# Nanobody design against endoribonuclease YbeY

The target was endoribonuclease YbeY from Candidatus Fermentithermobacillaceae bacterium.

Target sequence: MSDLAVELVCMCLEREGRGDRRWEVSVLFTSDAFIAELNREYRGIDGPTDVLSFALSEGEDSGFNEIEGMPDVLGDIVISLDTARAQARSAGKTLEEEIGLLLTHGTLHLLGYDHDTPPKEAAMWGRQDEILSAHFSGKRT

Starting nanobody, numbered sequentially: QVQLVESGGGLVQPGRSLRLSCAASGYISNFFYVAWYRQAPGKQRELVASIIGRRYTHYADSVKGRFTISRDNGKNTVYLQMNSLKPEDTAVYYCNVYPNPYWGQGTQVTVSS

A model of the two together, with the target as the first chain:
């Protein structure tokens, strides 16, 4: 899991023109129970979800000051393994492929992508497909 | 294994301030989620404040604007700054971190004239 997270987050950062800096991204894999608590606390929504992203620039205190020599903090990604397993089975995908999708989605959100309109949604999904294809095509052969 | 030690409680008059500390005994290099809870006599334990990562915070409505959760640079200590205290804030205050199944003994806060 940790190797997959590093590879995909790094690939997202490089393909989005952010590879020239050091970034800190935190990834937590957890249960439906815990992510549901976060979803309620931070989104006001009852129930679990597959992924939550917490961009540092969108936190309550966005006045983060860079500390010399430290990586820039991008944010945090939380993924439910329970939901990921269920979604992988339903889609006929491996768990690794499903987690890869959720990691890519979460990282693009941290980078400022959204999908609140059809053009933005198409752009985000297209970028996700490019990244996932590049990563997983190397493993299929 | 991680043990949590709450401190900083006491008896204070309404309108005063206290700062609670949550310190990990033993080794912790990083924890993702930290929350303060409180439990008044005869009531259930309730969430007061939480922090994700470095600065993503959440507060219960009853304390928003009066309480501030923060972490130190060492990452082993979390604080709850409690301003404008009211008698309704009287409770035992606990901290917890995720993932950690252990609760500390808590620290008593009593707000009374």

All structures and binding outcomes here were predicted from models of the complex, and none was measured.

## Design 1: Y56K + T57N + Y98W

With Y56K + T57N + Y98W, the nanobody was expected to be a much weaker binder than the starting design. In CDR2, Tyr56 had packed against the target's Phe54, Glu58 and Gly59, and Thr57 had hydrogen-bonded to its Glu60. Tyr98 in CDR3 had rested on the target's Leu28, Thr30 and Phe34. The variant could not be placed reliably, and no single mutation could be blamed.

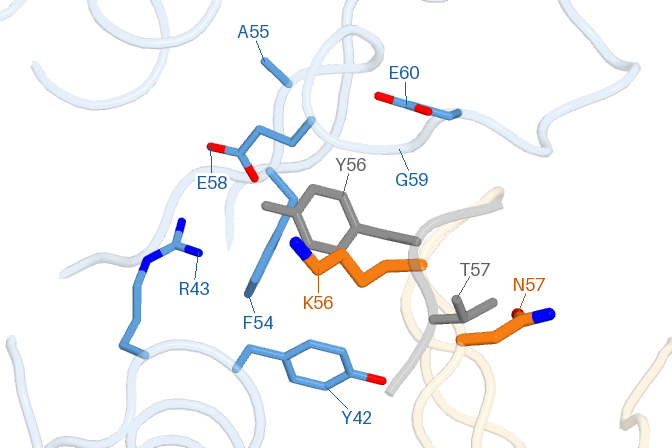
Y56K and T57N near target Tyr42, Phe54 and Glu60, with old side chains gray, new ones orange and target residues blue. Each close-up shows one of several predicted models, with close polar atoms joined by dashes; a bond that most other predictions lack is treated as absent in the text.

## Design 2: Y33V + G53D + Y98T

Y33V + G53D + Y98T was also expected to bind far more weakly. Tyr33 in CDR1 had packed against the target's Phe34, Leu38 and Glu41 and hydrogen-bonded to Glu41, which a valine side chain cannot do. Gly53 had grazed the target's Asp76, so an aspartate there risked repulsion. No dependable complex emerged to test either idea.

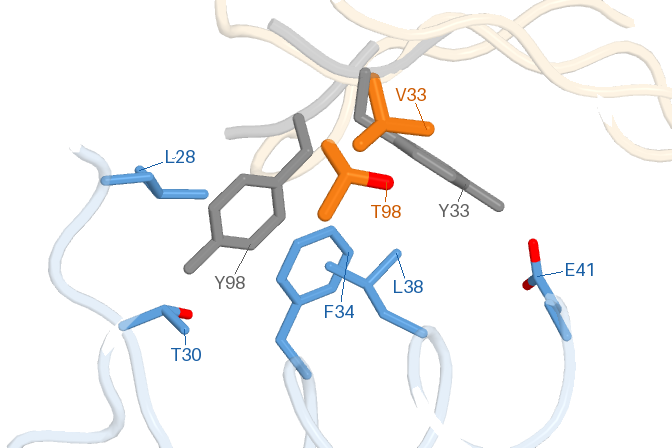
Y33V and Y98T overlaid on the earlier pose, near target Leu28, Phe34 and Glu41.

## Design 3: I52L + Y56H + Y98L

A much weaker binder was predicted for I52L + Y56H + Y98L. The nanobody's Ile52 had sat against the target's Leu38, Tyr42 and Phe54. Leucine kept the hydrophobicity but moved the branch point, while both tyrosines gave way to smaller residues. The binding geometry became uncertain, leaving the cause unresolved.

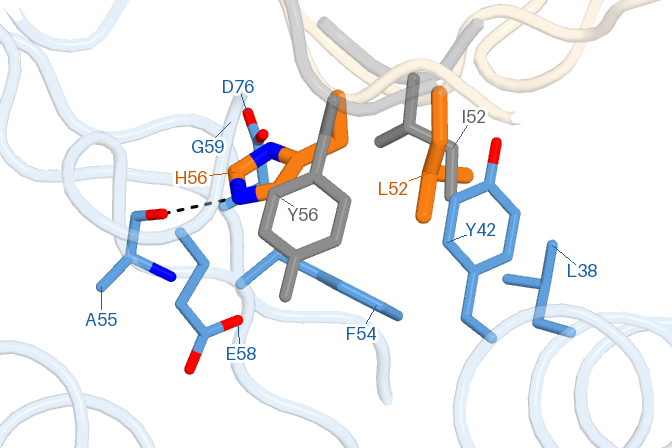
Y56H and I52L near target Leu38, Tyr42 and Phe54.

## Design 4: N30D + R55G + Y98D

N30D + R55G + Y98D was expected to be a stronger binder and became the best design so far. CDR1 position 30 made no steady contact before or after. Gly55 gave up the arginine's salt bridge and hydrogen bond to the target's Asp61, and Asp98 kept only the contact with its Phe34. However, the nanobody's Phe32 gained packing against the target's Phe34 and Phe54. Removing bulk may have let it settle closer, though the mutations' separate contributions were unknown.

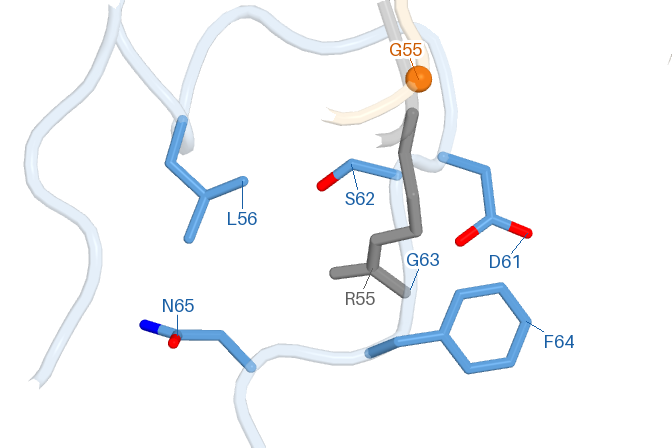
R55G near target Leu56, Asp61 and Phe64.

## Design 5: H58T

H58T was expected to be a much weaker binder than design 4. His58 in CDR2 had packed against and hydrogen-bonded to the target's helical residues Glu41 and Tyr42. The variant had no trustworthy placement, perhaps because threonine was too short to replace the ring.

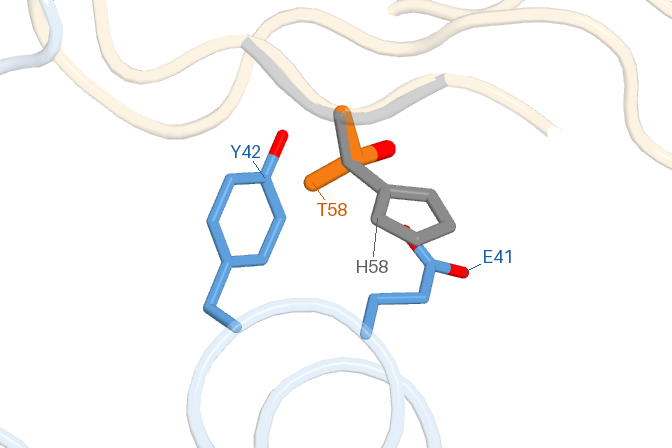
H58T overlaid on the earlier pose, beside target Glu41 and Tyr42.

## Design 6: D98S

D98S gave an expected stronger binder and replaced design 4 as the best so far. Ser98 touched the target's Phe34 just as aspartate had. Elsewhere, the nanobody's Arg54 gained packing on the target's Ser26 and Asp76 and a backbone hydrogen bond to Asp76, while Phe32, Tyr33 and Ser50 each lost a contact. A small, neutral residue may have allowed better seating on this acidic target.

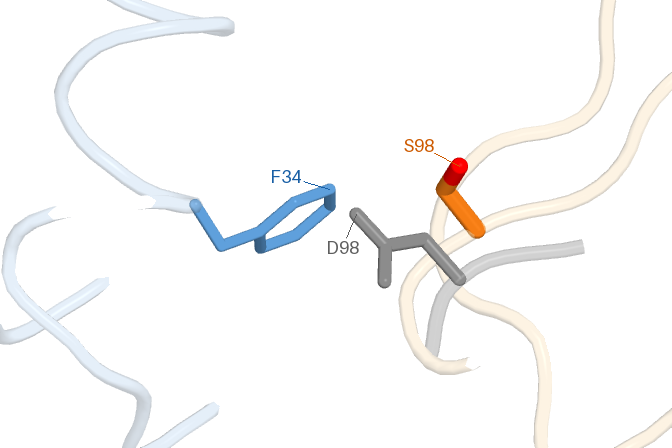
D98S beside target Phe34.

## Design 7: Y56I

With Y56I, binding was expected to be far weaker than for design 6. The nanobody's Tyr56 had spanned the target's Tyr42, Phe54, Ala55 and Leu56. Isoleucine kept the first two and reached Gly59, and Tyr33 regained the target's Leu38. This apparently did not replace the broad, flat ring.

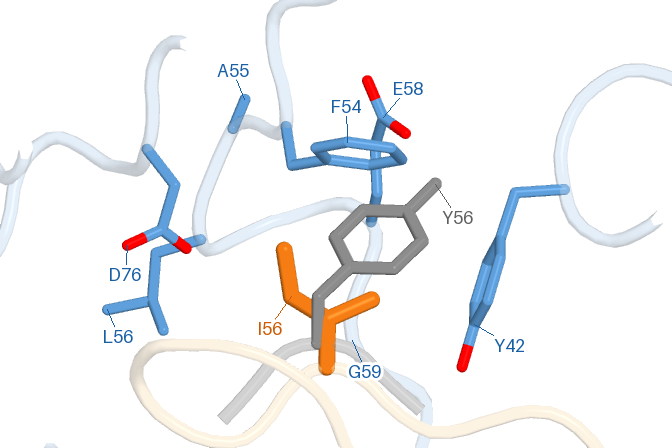
Y56I near target Tyr42, Phe54, Ala55 and Leu56.

## Design 8: R54D

R54D was expected to make a much weaker binder. Arg54 in CDR2 had formed a salt bridge with the target's Glu24 and packed on its Ser26, Val73 and Asp76. No reliable complex was obtained. Aspartate probably lost that packing while placing a negative charge near two acids.

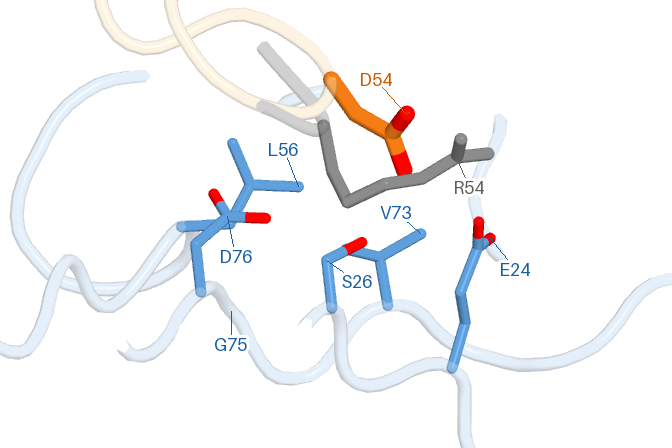
R54D near target Glu24, Val73 and Asp76.

## Design 9: F32W + G55R + P99I

Far weaker binding was expected from F32W + G55R + P99I. Phe32 in CDR1 had nestled among the target's Leu28, Phe34, Leu38, Asp76 and Val78. Gly55 had brushed its Leu56, and Pro99 in CDR3 had packed on its Phe34. All three replacements were larger, so crowding was plausible, but the model was too uncertain to locate it.

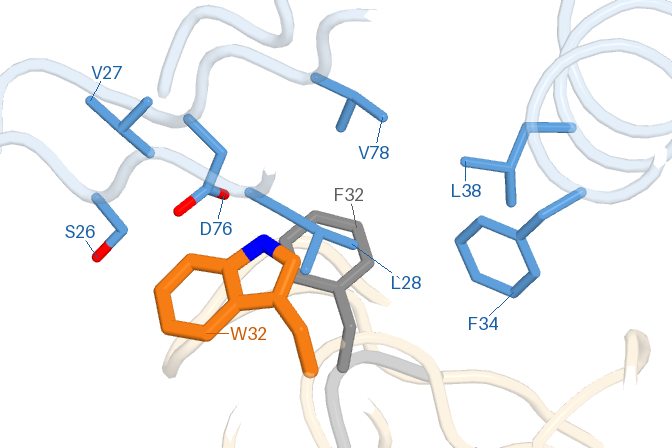
F32W among target Leu28, Phe34, Leu38 and Val78.

## Design 10: Y56E

The Y56E variant was expected to be a much weaker binder. It had no credible binding position. Glutamate put a charge where the tyrosine ring had covered the target's Tyr42, Phe54, Ala55 and Leu56, a largely nonpolar surface unlikely to welcome it.

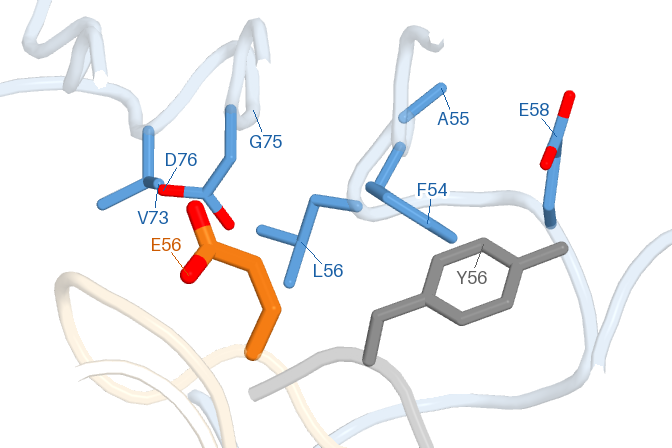
Y56E near target Phe54, Ala55 and Leu56.

## Design 11: S50R

For S50R, the expectation was a far weaker binder. Ser50 in CDR2 had hydrogen-bonded to the target's Glu41 and Tyr42. Arginine could in principle pair with the glutamate, but the variant could not be positioned with confidence, suggesting too little room.

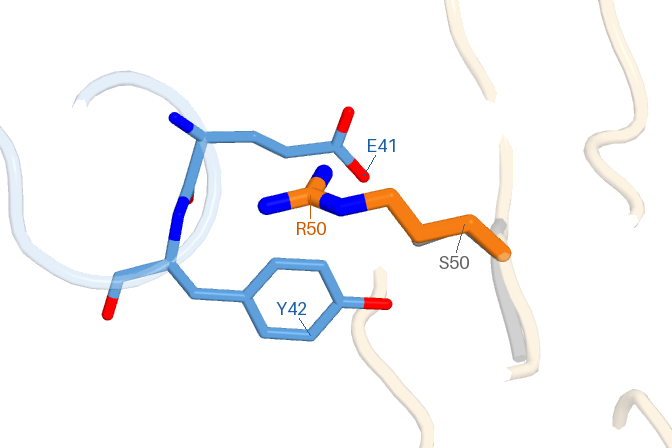
S50R overlaid on the earlier pose, beside target Glu41 and Tyr42.

## Design 12: G55F + T57I + P99L

G55F + T57I + P99L was expected to bind much more weakly. Gly55 and Thr57 had only skimmed the target's Leu56 and Tyr42, respectively, and Pro99 had rested on its Phe34. No convincing complex formed. Replacing glycine and proline could have altered the loop shapes, though the effects were not separable.

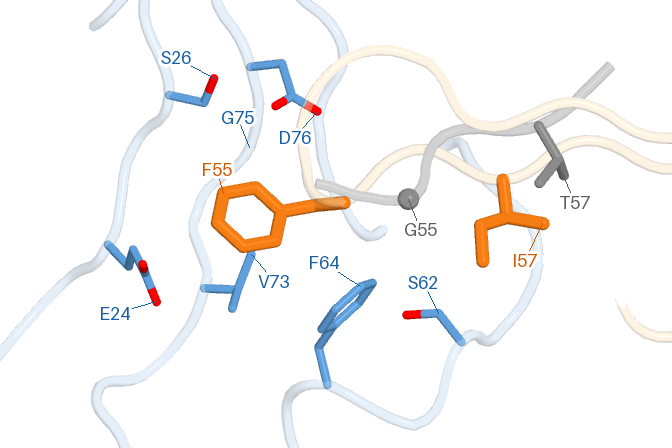
G55F and T57I with target Glu24, Phe64 and Val73.

## Design 13: H58I

H58I yielded what was expected to be a much weaker binder. Ile58 still packed on the target's Tyr42 but lost both the packing and the hydrogen bond with Glu41. The nanobody's Tyr56 also lost the target's Leu56. Together with H58T, this suggested that the site needed histidine's reach and polar ring.

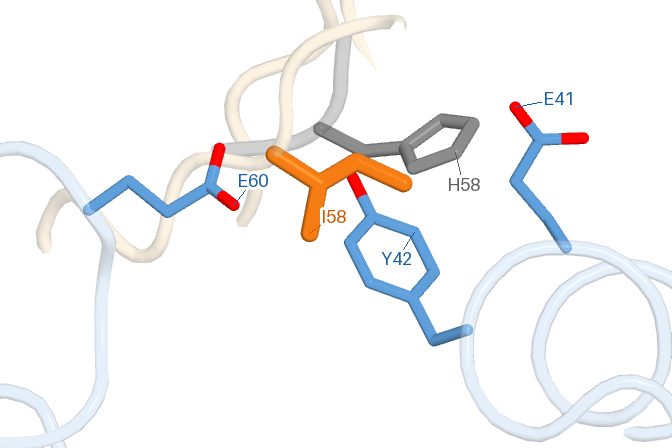
H58I near target Glu41, Tyr42 and Glu60.

## Design 14: S98N

S98N was expected to be a weaker binder than design 6. Asn98 kept the contact with the target's Phe34 and added a hydrogen bond to its Glu37. The nanobody's Tyr33 regained the target's Leu38, while Arg54 lost its packing on Ser26. These contacts did not clearly explain the decline.

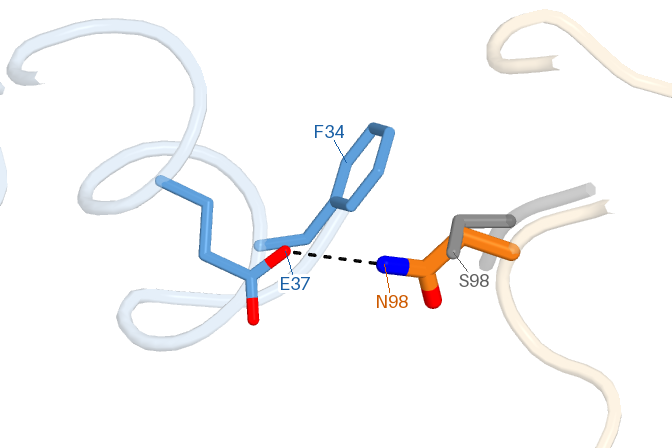
S98N beside target Phe34 and Glu37.

## Design 15: R54L

Expected to be a stronger binder than design 6, R54L became the best design so far. Leucine gave up the salt bridge but packed on the target's Glu24, Val25, Ser26, Val73, Gly75 and Asp76, keeping the backbone hydrogen bond to Asp76. The nanobody's Ser98 lost touch with the target's Phe34. Broader packing across these strands apparently outweighed the exposed charge pair.

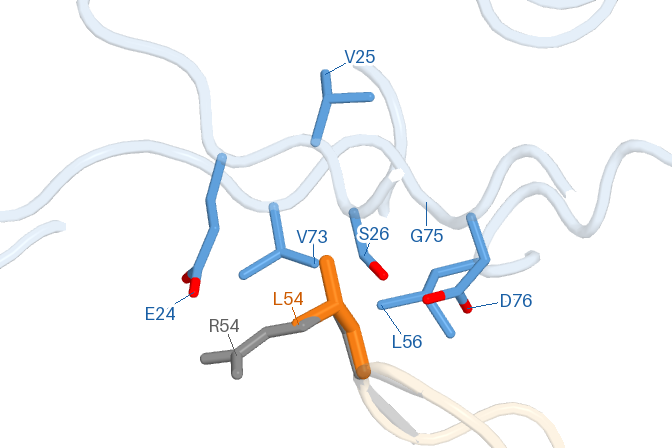
R54L near target Glu24, Val25, Ser26, Val73 and Asp76.

## Design 16: L54K + G55P + Y56T

Compared with design 15, L54K + G55P + Y56T was expected to be a far weaker binder. Lys54 touched only the target's Glu24, and the backbone hydrogen bond disappeared. Pro55, like glycine, just grazed the target's Leu56, while Thr56 kept Tyr42 and Phe54 but lost Ala55 and Leu56. Ser98 regained the target's Phe34. The thinner CDR2 packing probably mattered, though no mutation was isolated.

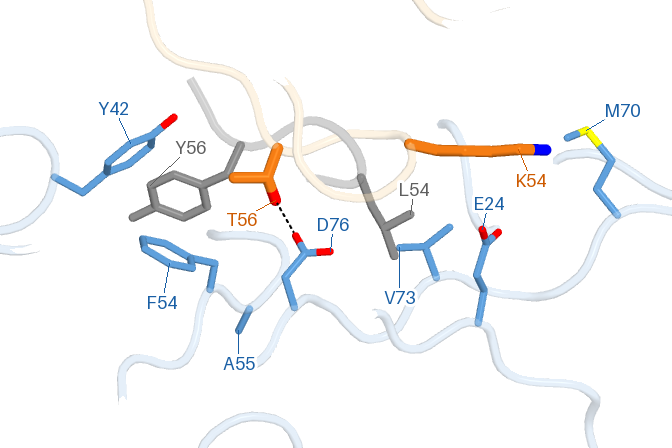
L54K and Y56T near target Glu24, Tyr42, Phe54 and Val73.

## What the predictions favored

Design 15 was the best overall, carrying N30D + R54L + R55G + Y98S. It had a confidently modelled interface and was expected to be a much stronger binder than the start.

Final sequence: QVQLVESGGGLVQPGRSLRLSCAASGYISDFFYVAWYRQAPGKQRELVASIIGLGYTHYADSVKGRFTISRDNGKNTVYLQMNSLKPEDTAVYYCNVSPNPYWGQGTQVTVSS

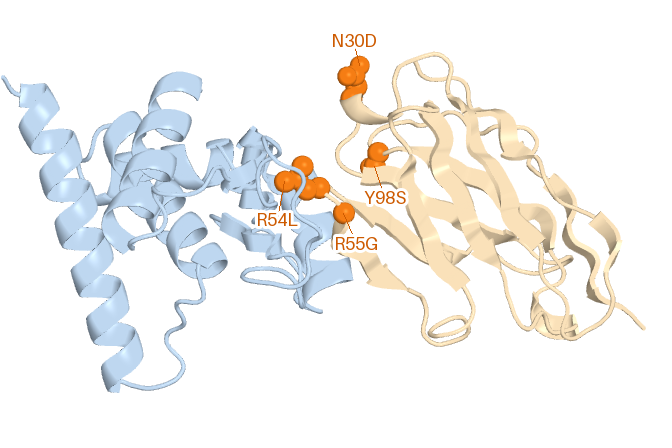
The final complex, with the target pale blue, the nanobody pale orange and mutated side chains as orange spheres.

The predictions favored close hydrophobic packing by CDR2: leucine at nanobody position 54 against the target's strands, and tyrosine at 56 across its Tyr42 and Phe54. Phe32, Ile52 and Pro99 supplied further packing, although they were only mutated in combinations. The target's Glu41 was served by hydrogen bonds from Tyr33, Ser50 and His58, with Ser50 and His58 also engaging its Tyr42.

At nanobody position 98, small, neutral serine was preferred to aspartate or asparagine. Glycine at 55 accompanied the gains but was never tested alone. The predictions argued against acidic residues at 54 or 56, arginine at 50, and giving up the rings at 56 or 58. Despite the target's many acidic residues, they favored a snug fit over salt bridges.